# Side-chain swaps in a nanobody against an Anaerotignum recombinase family protein

Target, a recombinase family protein from Anaerotignum (possibly one domain): MQRHIPLGYCVAQGKAQIDPENSQVVQAIYQAYDNGASCNAIAKDLTAKGIRTANQKAVWHCCMVGKILENKKYLGDGFYPKMIEEALFQRVQNRRKERAEKLGKSKHPKRA

Starting nanobody, numbered sequentially: QVQLVESGGGLVQSGDSLRLSCTASGRLFIFGTVGWYRQAPGKRRELVADISLLDITNYADSVKGRFTISRDNTKDTVYLQMNSLKPEDTAVYYCNAKRQNSDEQYWGKGTQVTVSS

All structures and binding effects described here were computed, and none were measured.

## Round 1: phenylalanine 29 to alanine, glycine 32 to isoleucine

In the binder's CDR1, Phe29 rested against target Glu21, and Gly32 made a backbone hydrogen bond to target Gln24. With these swaps, the predicted interaction was far weaker than that of the starting design, which remained the current lead. No reliable pose emerged. A branched side chain may have crowded Gly32's close backbone approach, although neither swap was isolated.

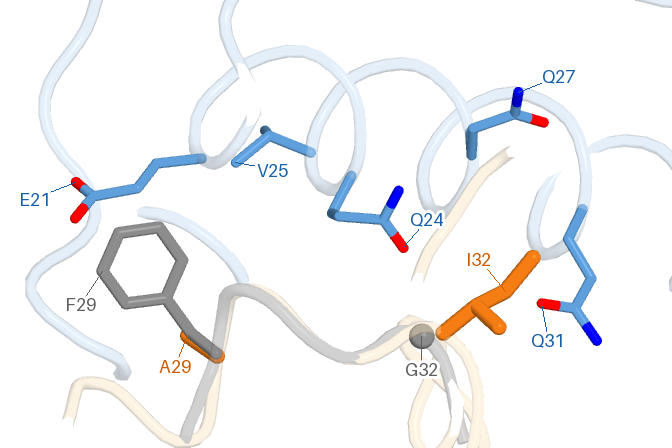
Phenylalanine 29 to alanine and glycine 32 to isoleucine, overlaid on the earlier pose, with old side chains gray, new ones orange and target residues, including Glu21 and Gln24, blue. The close-ups each come from a single predicted structure, whose polar contacts are dashed; the text goes by what most predictions agree on, which may be fewer bonds.

## Round 2: serine 52 to glycine, arginine 99 to alanine

Ser52 in CDR2 grazed target Gln31, while Arg99 in CDR3 lay against target Gln24 and hydrogen-bonded to the target's Pro20 backbone. The predicted outcome, against the current lead, was a large loss. The binder could not be placed confidently, perhaps because alanine lacked arginine's reach or glycine loosened CDR2.

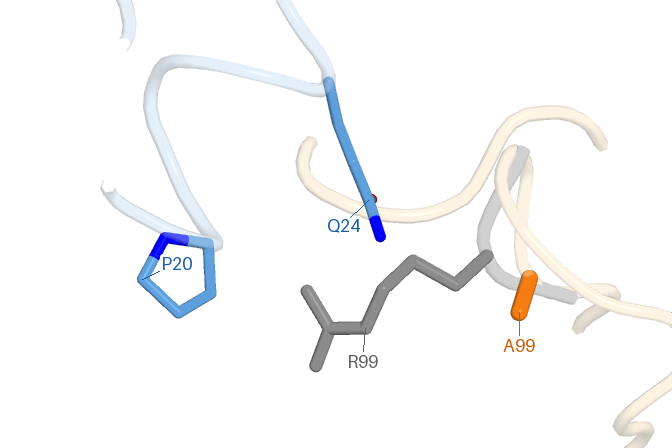
Arginine 99 to alanine, near target Pro20 and Gln24.

## Round 3: leucine 54 to isoleucine

Leu54 in CDR2 nestled among the target's helical residues Ala28, Ala32, Asp45, Leu46 and Lys49. The call was that predicted binding fell sharply, so leucine stayed. No dependable pose remained. Isoleucine is equally large but branches nearer the backbone, suggesting that this site selected for shape as well as hydrophobicity.

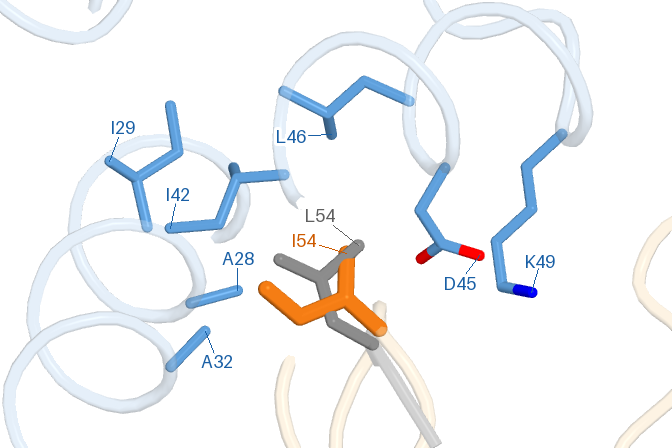
Leucine 54 to isoleucine, among target Ala28, Ala32 and Leu46.

## Round 4: phenylalanine 29 to valine, leucine 53 to tyrosine

Phe29 touched target Glu21, and Leu53 in CDR2 covered target Val25, Ala28 and Ile51. Carrying both swaps, the binder was predicted to bind far more weakly than the current lead. Its placement was uncertain; tyrosine may have been too bulky against the helix, but valine could also have contributed.

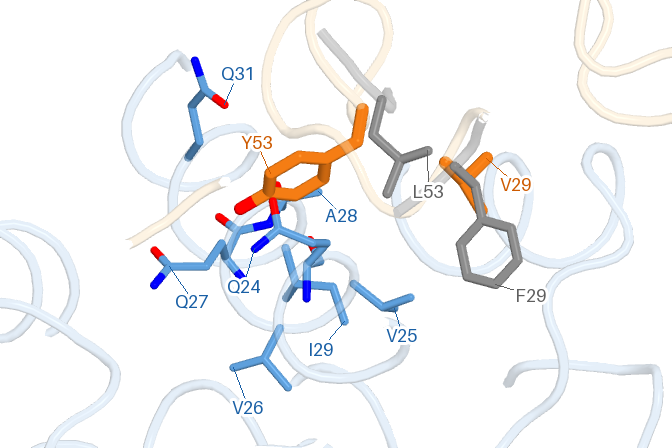
Leucine 53 to tyrosine and phenylalanine 29 to valine, overlaid on the earlier pose near target Val25 and Ala28.

## Round 5: isoleucine 30 to tyrosine, leucine 54 to alanine, aspartate 55 to tyrosine

Ile30 contacted target Glu21, Leu54 sat between target helices, and Asp55 formed a salt bridge with target Lys49, close to the target's like-charged Asp45. The computed result was a large loss against the current lead, with no credible pose. Removing both hydrophobic packing and a charge pair was a plausible cause.

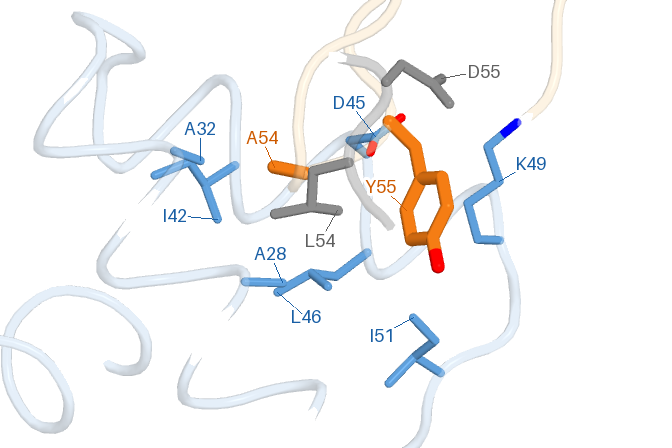
Leucine 54 to alanine and aspartate 55 to tyrosine, near target Leu46 and Lys49.

## Round 6: phenylalanine 31 to tyrosine, isoleucine 56 to valine, glutamine 100 to histidine

Phe31 brushed target Gln24, and Ile56 met target Gln31, Ala32 and Asn35. Gln100 leaned on target Gln27 and made a backbone hydrogen bond to target Gln24. Predicted binding rose sharply, and this variant became the current lead.

Tyr31 and His100 kept their predecessors' contacts, while Val56 gave up target Gln31. Binder Leu53, Leu54 and Asn101 gained packing against target Gln24, Ile29 and Ile18, respectively, although Arg99 lost its hydrogen bond. The binder seemed to have settled more snugly, but no single swap could be credited.

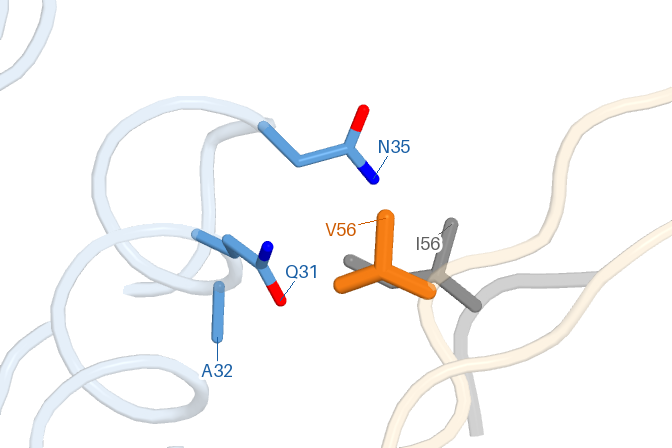
Isoleucine 56 to valine, beside target Gln31, Ala32 and Asn35.

## Round 7: tyrosine 31 to asparagine

Tyr31 made only glancing contact with target Gln24. With asparagine, the modelled interaction was far weaker than the current lead's. The binder adopted a different pose, with Asn31 touching target Ala41 and hydrogen-bonding to the target's Ser38 backbone. The aromatic ring may therefore have supported the binding loops despite its slight target contact.

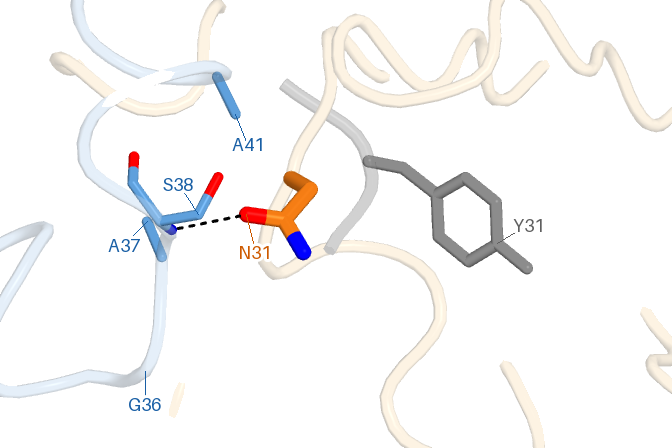
Tyrosine 31 to asparagine, with the old binder overlaid on the new pose near target Ser38 and Ala41.

## Round 8: aspartate 55 to leucine, valine 56 to tyrosine

Asp55 paired with target Lys49, and Val56 rested on target Ala32 and Asn35. Relative to the current lead, the predicted outcome was a large loss. No trustworthy pose was found, possibly reflecting the missing salt bridge, the bulky ring, or both.

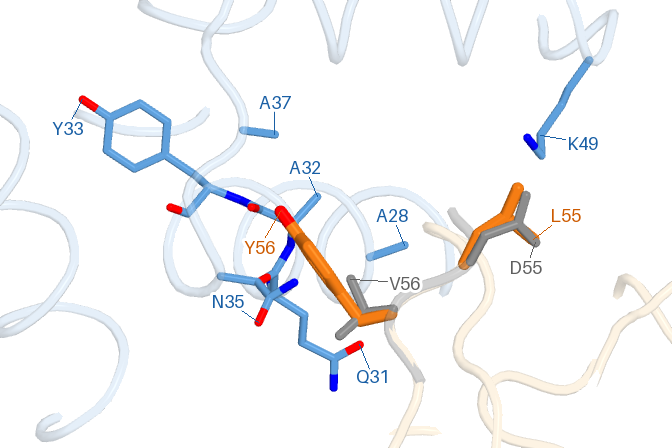
Valine 56 to tyrosine and aspartate 55 to leucine, overlaid on the earlier pose near target Ala32, Asn35 and Lys49.

## Round 9: valine 56 to histidine, arginine 99 to glutamine

Val56 contacted target Ala32 and Asn35, while Arg99 lay along target Pro20 and Gln24. Computed binding dropped far below the current lead's. His56 and Gln99 only skimmed target Asn35 and Gln24, respectively, and Leu54 lost target Ile29 and Ala32. Poorer fit at the swapped sites apparently unseated Leu54 as well.

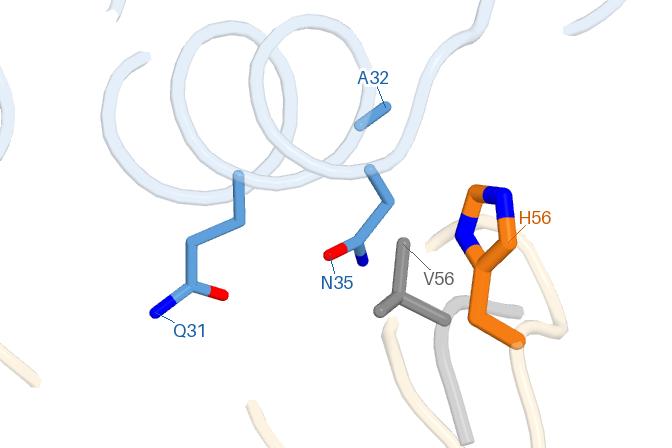
Valine 56 to histidine, beside target Ala32 and Asn35.

## Round 10: histidine 100 to leucine

His100 packed against target Gln27 and bonded through its backbone to target Gln24. Carrying leucine, the binder formed a weaker predicted interaction than the current lead. Both contacts survived and Arg99 regained its hydrogen bond, but Asn101 lost target Ile18. Histidine's flat, polar ring may have positioned CDR3 better beside these glutamines.

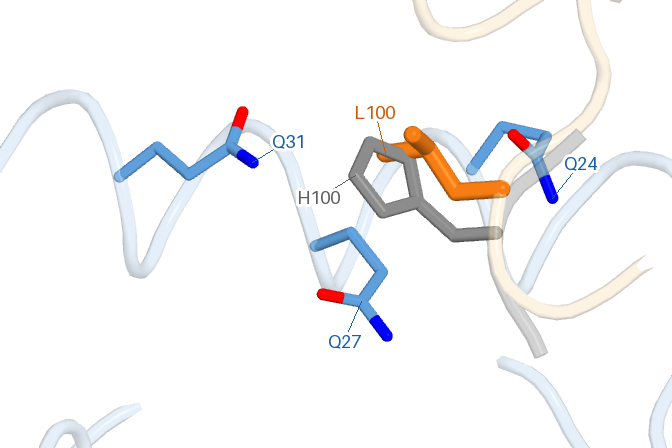
Histidine 100 to leucine, beside target Gln24 and Gln27.

## Round 11: leucine 54 to glutamate, valine 56 to alanine, asparagine 101 to isoleucine

Leu54 and Val56 covered the surface around target Ala32. Asn101 touched target Ile18 and Met83, hydrogen-bonding to the latter's backbone. The modelled outcome was a large loss against the current lead, without a reliable pose. Placing glutamate in a hydrophobic site near target Asp45 was probably costly, though the other swaps could also have weakened contacts.

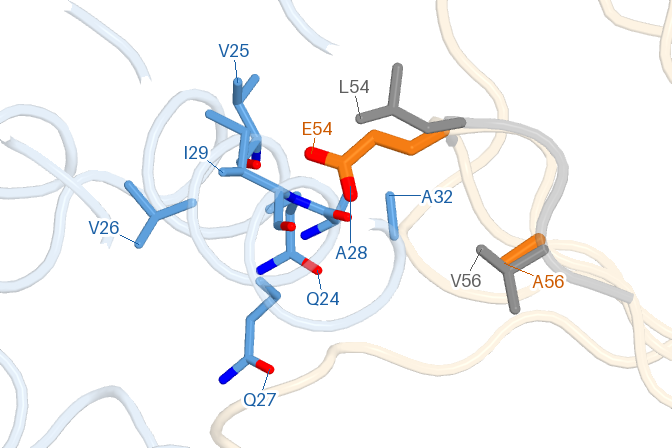
Leucine 54 to glutamate and valine 56 to alanine, overlaid on the earlier pose near target Ala28, Ile29 and Ala32.

## Round 12: tyrosine 31 to phenylalanine, leucine 53 to glycine, valine 56 to leucine

Tyr31 grazed target Gln24, Leu53 met target Gln24 and Ala28, and Val56 met target Ala32 and Asn35. Predicted binding was sharply down from the current lead, and the pose was unresolved. Glycine's lack of a side chain for packing offered one possible explanation.

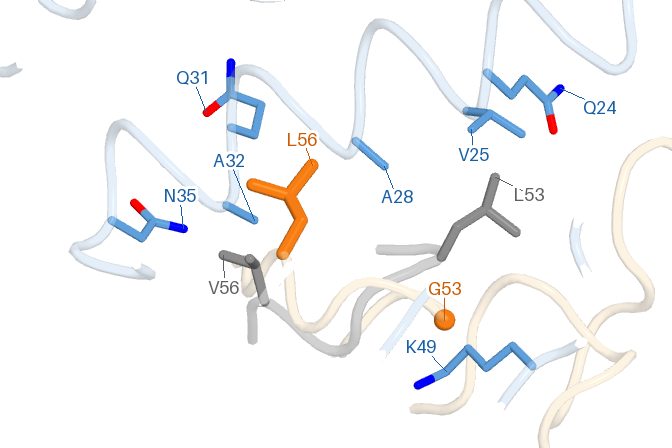
Valine 56 to leucine and leucine 53 to glycine, near target Ala28, Ala32 and Asn35.

## Round 13: leucine 53 to phenylalanine, arginine 99 to lysine

Both old residues touched target Gln24, with Leu53 also reaching target Ala28 and Arg99 target Pro20. The variant's computed interaction was far weaker than the current lead's, and no convincing pose appeared. Preserving hydrophobicity and charge was insufficient, suggesting that shape mattered at one or both positions.

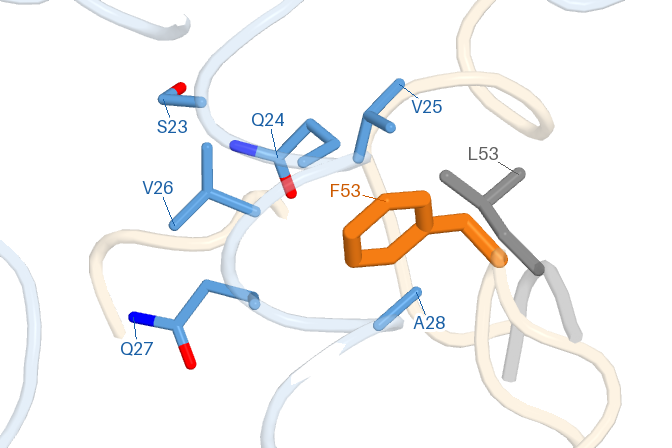
Leucine 53 to phenylalanine, overlaid on the earlier pose near target Gln24 and Ala28.

## Round 14: tyrosine 31 to phenylalanine, histidine 100 to glutamine

Tyr31 brushed target Gln24, while His100 engaged target Gln24 and Gln27. These swaps left Val56 as the only change from the start. The predicted outcome, against the current lead, was a loss.

Gln100 kept the backbone bond, but Asn101 traded packing on target Ile18 and Met83 for a hydrogen bond to target Gln27, and Leu53 shifted from target Gln24 toward Ile51. Val56 alone thus seemed unable to deliver the whole gain of round 6.

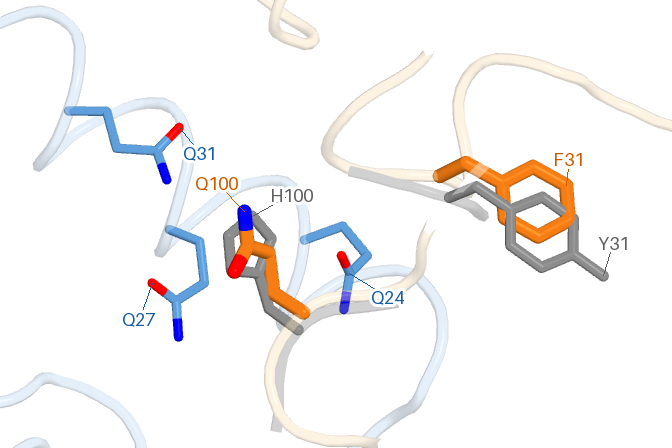
Histidine 100 to glutamine and tyrosine 31 to phenylalanine, near target Gln24 and Gln27.

## Round 15: phenylalanine 29 to serine

In the current lead, Phe29 contacted target Glu21, Val25 and Ile51. Predicted binding went up, and serine was carried forward. Ser29 replaced that packing with a hydrogen bond to target Glu21, whose carboxylate probably suited a small hydroxyl donor better than a nonpolar ring.

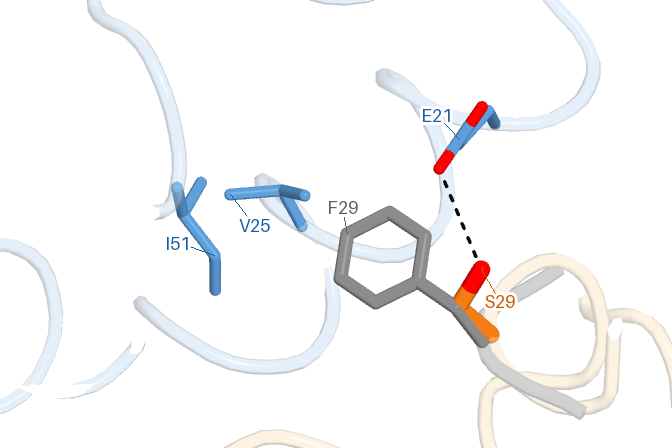
Phenylalanine 29 to serine, near target Glu21, Val25 and Ile51.

## Round 16: isoleucine 30 to leucine, glutamine 105 to glutamate

Ile30 rested on target Glu21, while Gln105 in CDR3 had no persistent target contact. Carrying both swaps, the binder formed a stronger predicted interaction and became the current lead. Leu30 also reached target Pro20, and His100 gained packing against target Gln24. The added packing may have helped, although an indirect effect of Glu105, which likewise made no lasting contact, could not be excluded.

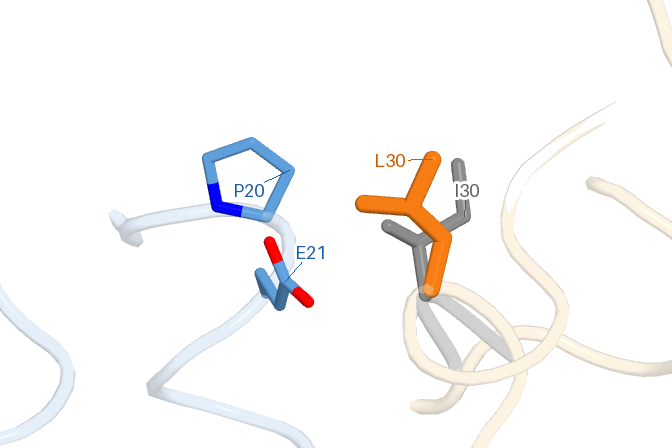
Isoleucine 30 to leucine, beside target Pro20 and Glu21.

## Round 17: serine 29 to phenylalanine, leucine 30 to isoleucine

Ser29 hydrogen-bonded to target Glu21, and Leu30 covered target Pro20 and Glu21. The computed outcome was a large loss against the current lead. Phe29 touched only target Ile51 and Ile30 only target Glu21, while Arg99 picked up target Pro20. Because Glu105 remained, the result supported the value of Ser29 and Leu30 as a pair.

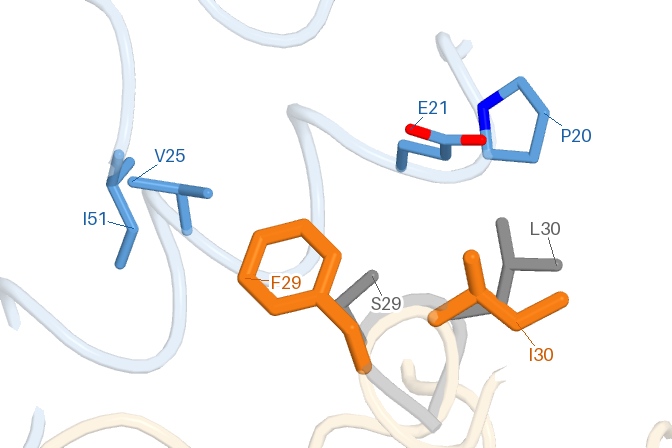
Leucine 30 to isoleucine and serine 29 to phenylalanine, near target Pro20, Glu21 and Ile51.

## Round 18: serine 29 to lysine, histidine 100 to threonine, asparagine 101 to phenylalanine

Ser29 bonded to target Glu21, His100 engaged target Gln24 and Gln27, and Asn101 contacted target Ile18 and Met83. Predicted binding fell far below the current lead's.

Lys29 formed a salt bridge with target Glu21, Thr100 added a hydrogen bond to target Gln24, and Phe101 met target Ile18, Ser23 and Gln27. However, the bond to the target's Met83 backbone vanished, and Leu30 lost target Pro20. These losses may have outweighed the new polar contacts.

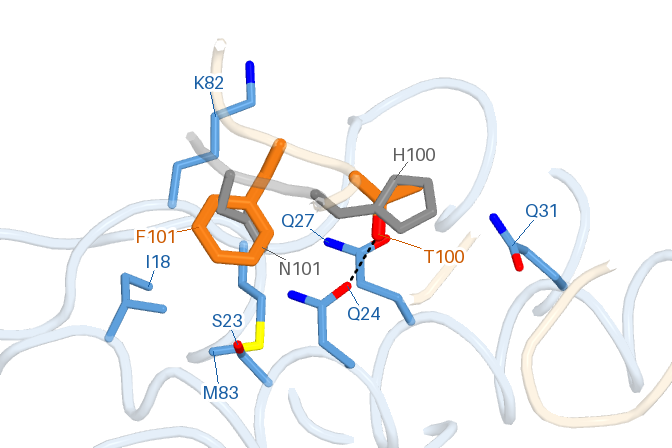
Asparagine 101 to phenylalanine and histidine 100 to threonine, near target Ile18, Gln24, Gln27 and Met83.

## The final design and the target's preferences

The round 16 design was best overall, with a confidently modelled interface and far stronger predicted binding than the start. It carried Ser29, Leu30, Tyr31, Val56, His100 and Glu105.

Final sequence: QVQLVESGGGLVQSGDSLRLSCTASGRLSLYGTVGWYRQAPGKRRELVADISLLDVTNYADSVKGRFTISRDNTKDTVYLQMNSLKPEDTAVYYCNAKRHNSDEEYWGKGTQVTVSS

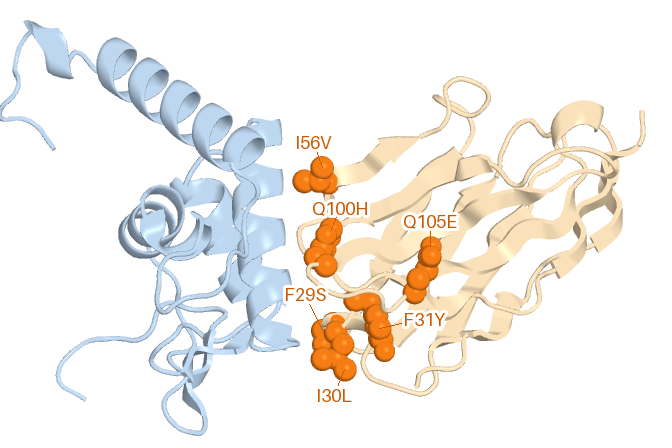
The final complex, with the target pale blue, the binder pale orange and side chains differing from the start as orange spheres.

The predictions favored a compact hydrophobic CDR2, with Leu53 against target Gln24, Val25 and Ala28, Leu54 among target Ala28, Ile29, Ala32 and Leu46, and Val56 on target Ala32 and Asn35. Target Glu21 was met by the positive charge of Arg27 and the hydroxyl of Ser29, with Leu30 extending to target Pro20. Gly32 and His100 offered backbone hydrogen bonds to target Gln24, which Arg99 also touched. Asn101 bonded to the target's Met83 backbone, and Asp55 paired with target Lys49.

Single swaps argued against isoleucine at binder position 54, leucine at 100 and replacing the ring at 31 with asparagine. Combined swaps suggested, less firmly, avoiding aromatic bulk at 53 and 56, a branched side chain at 32, and the loss of Asp55, Arg99 or Asn101.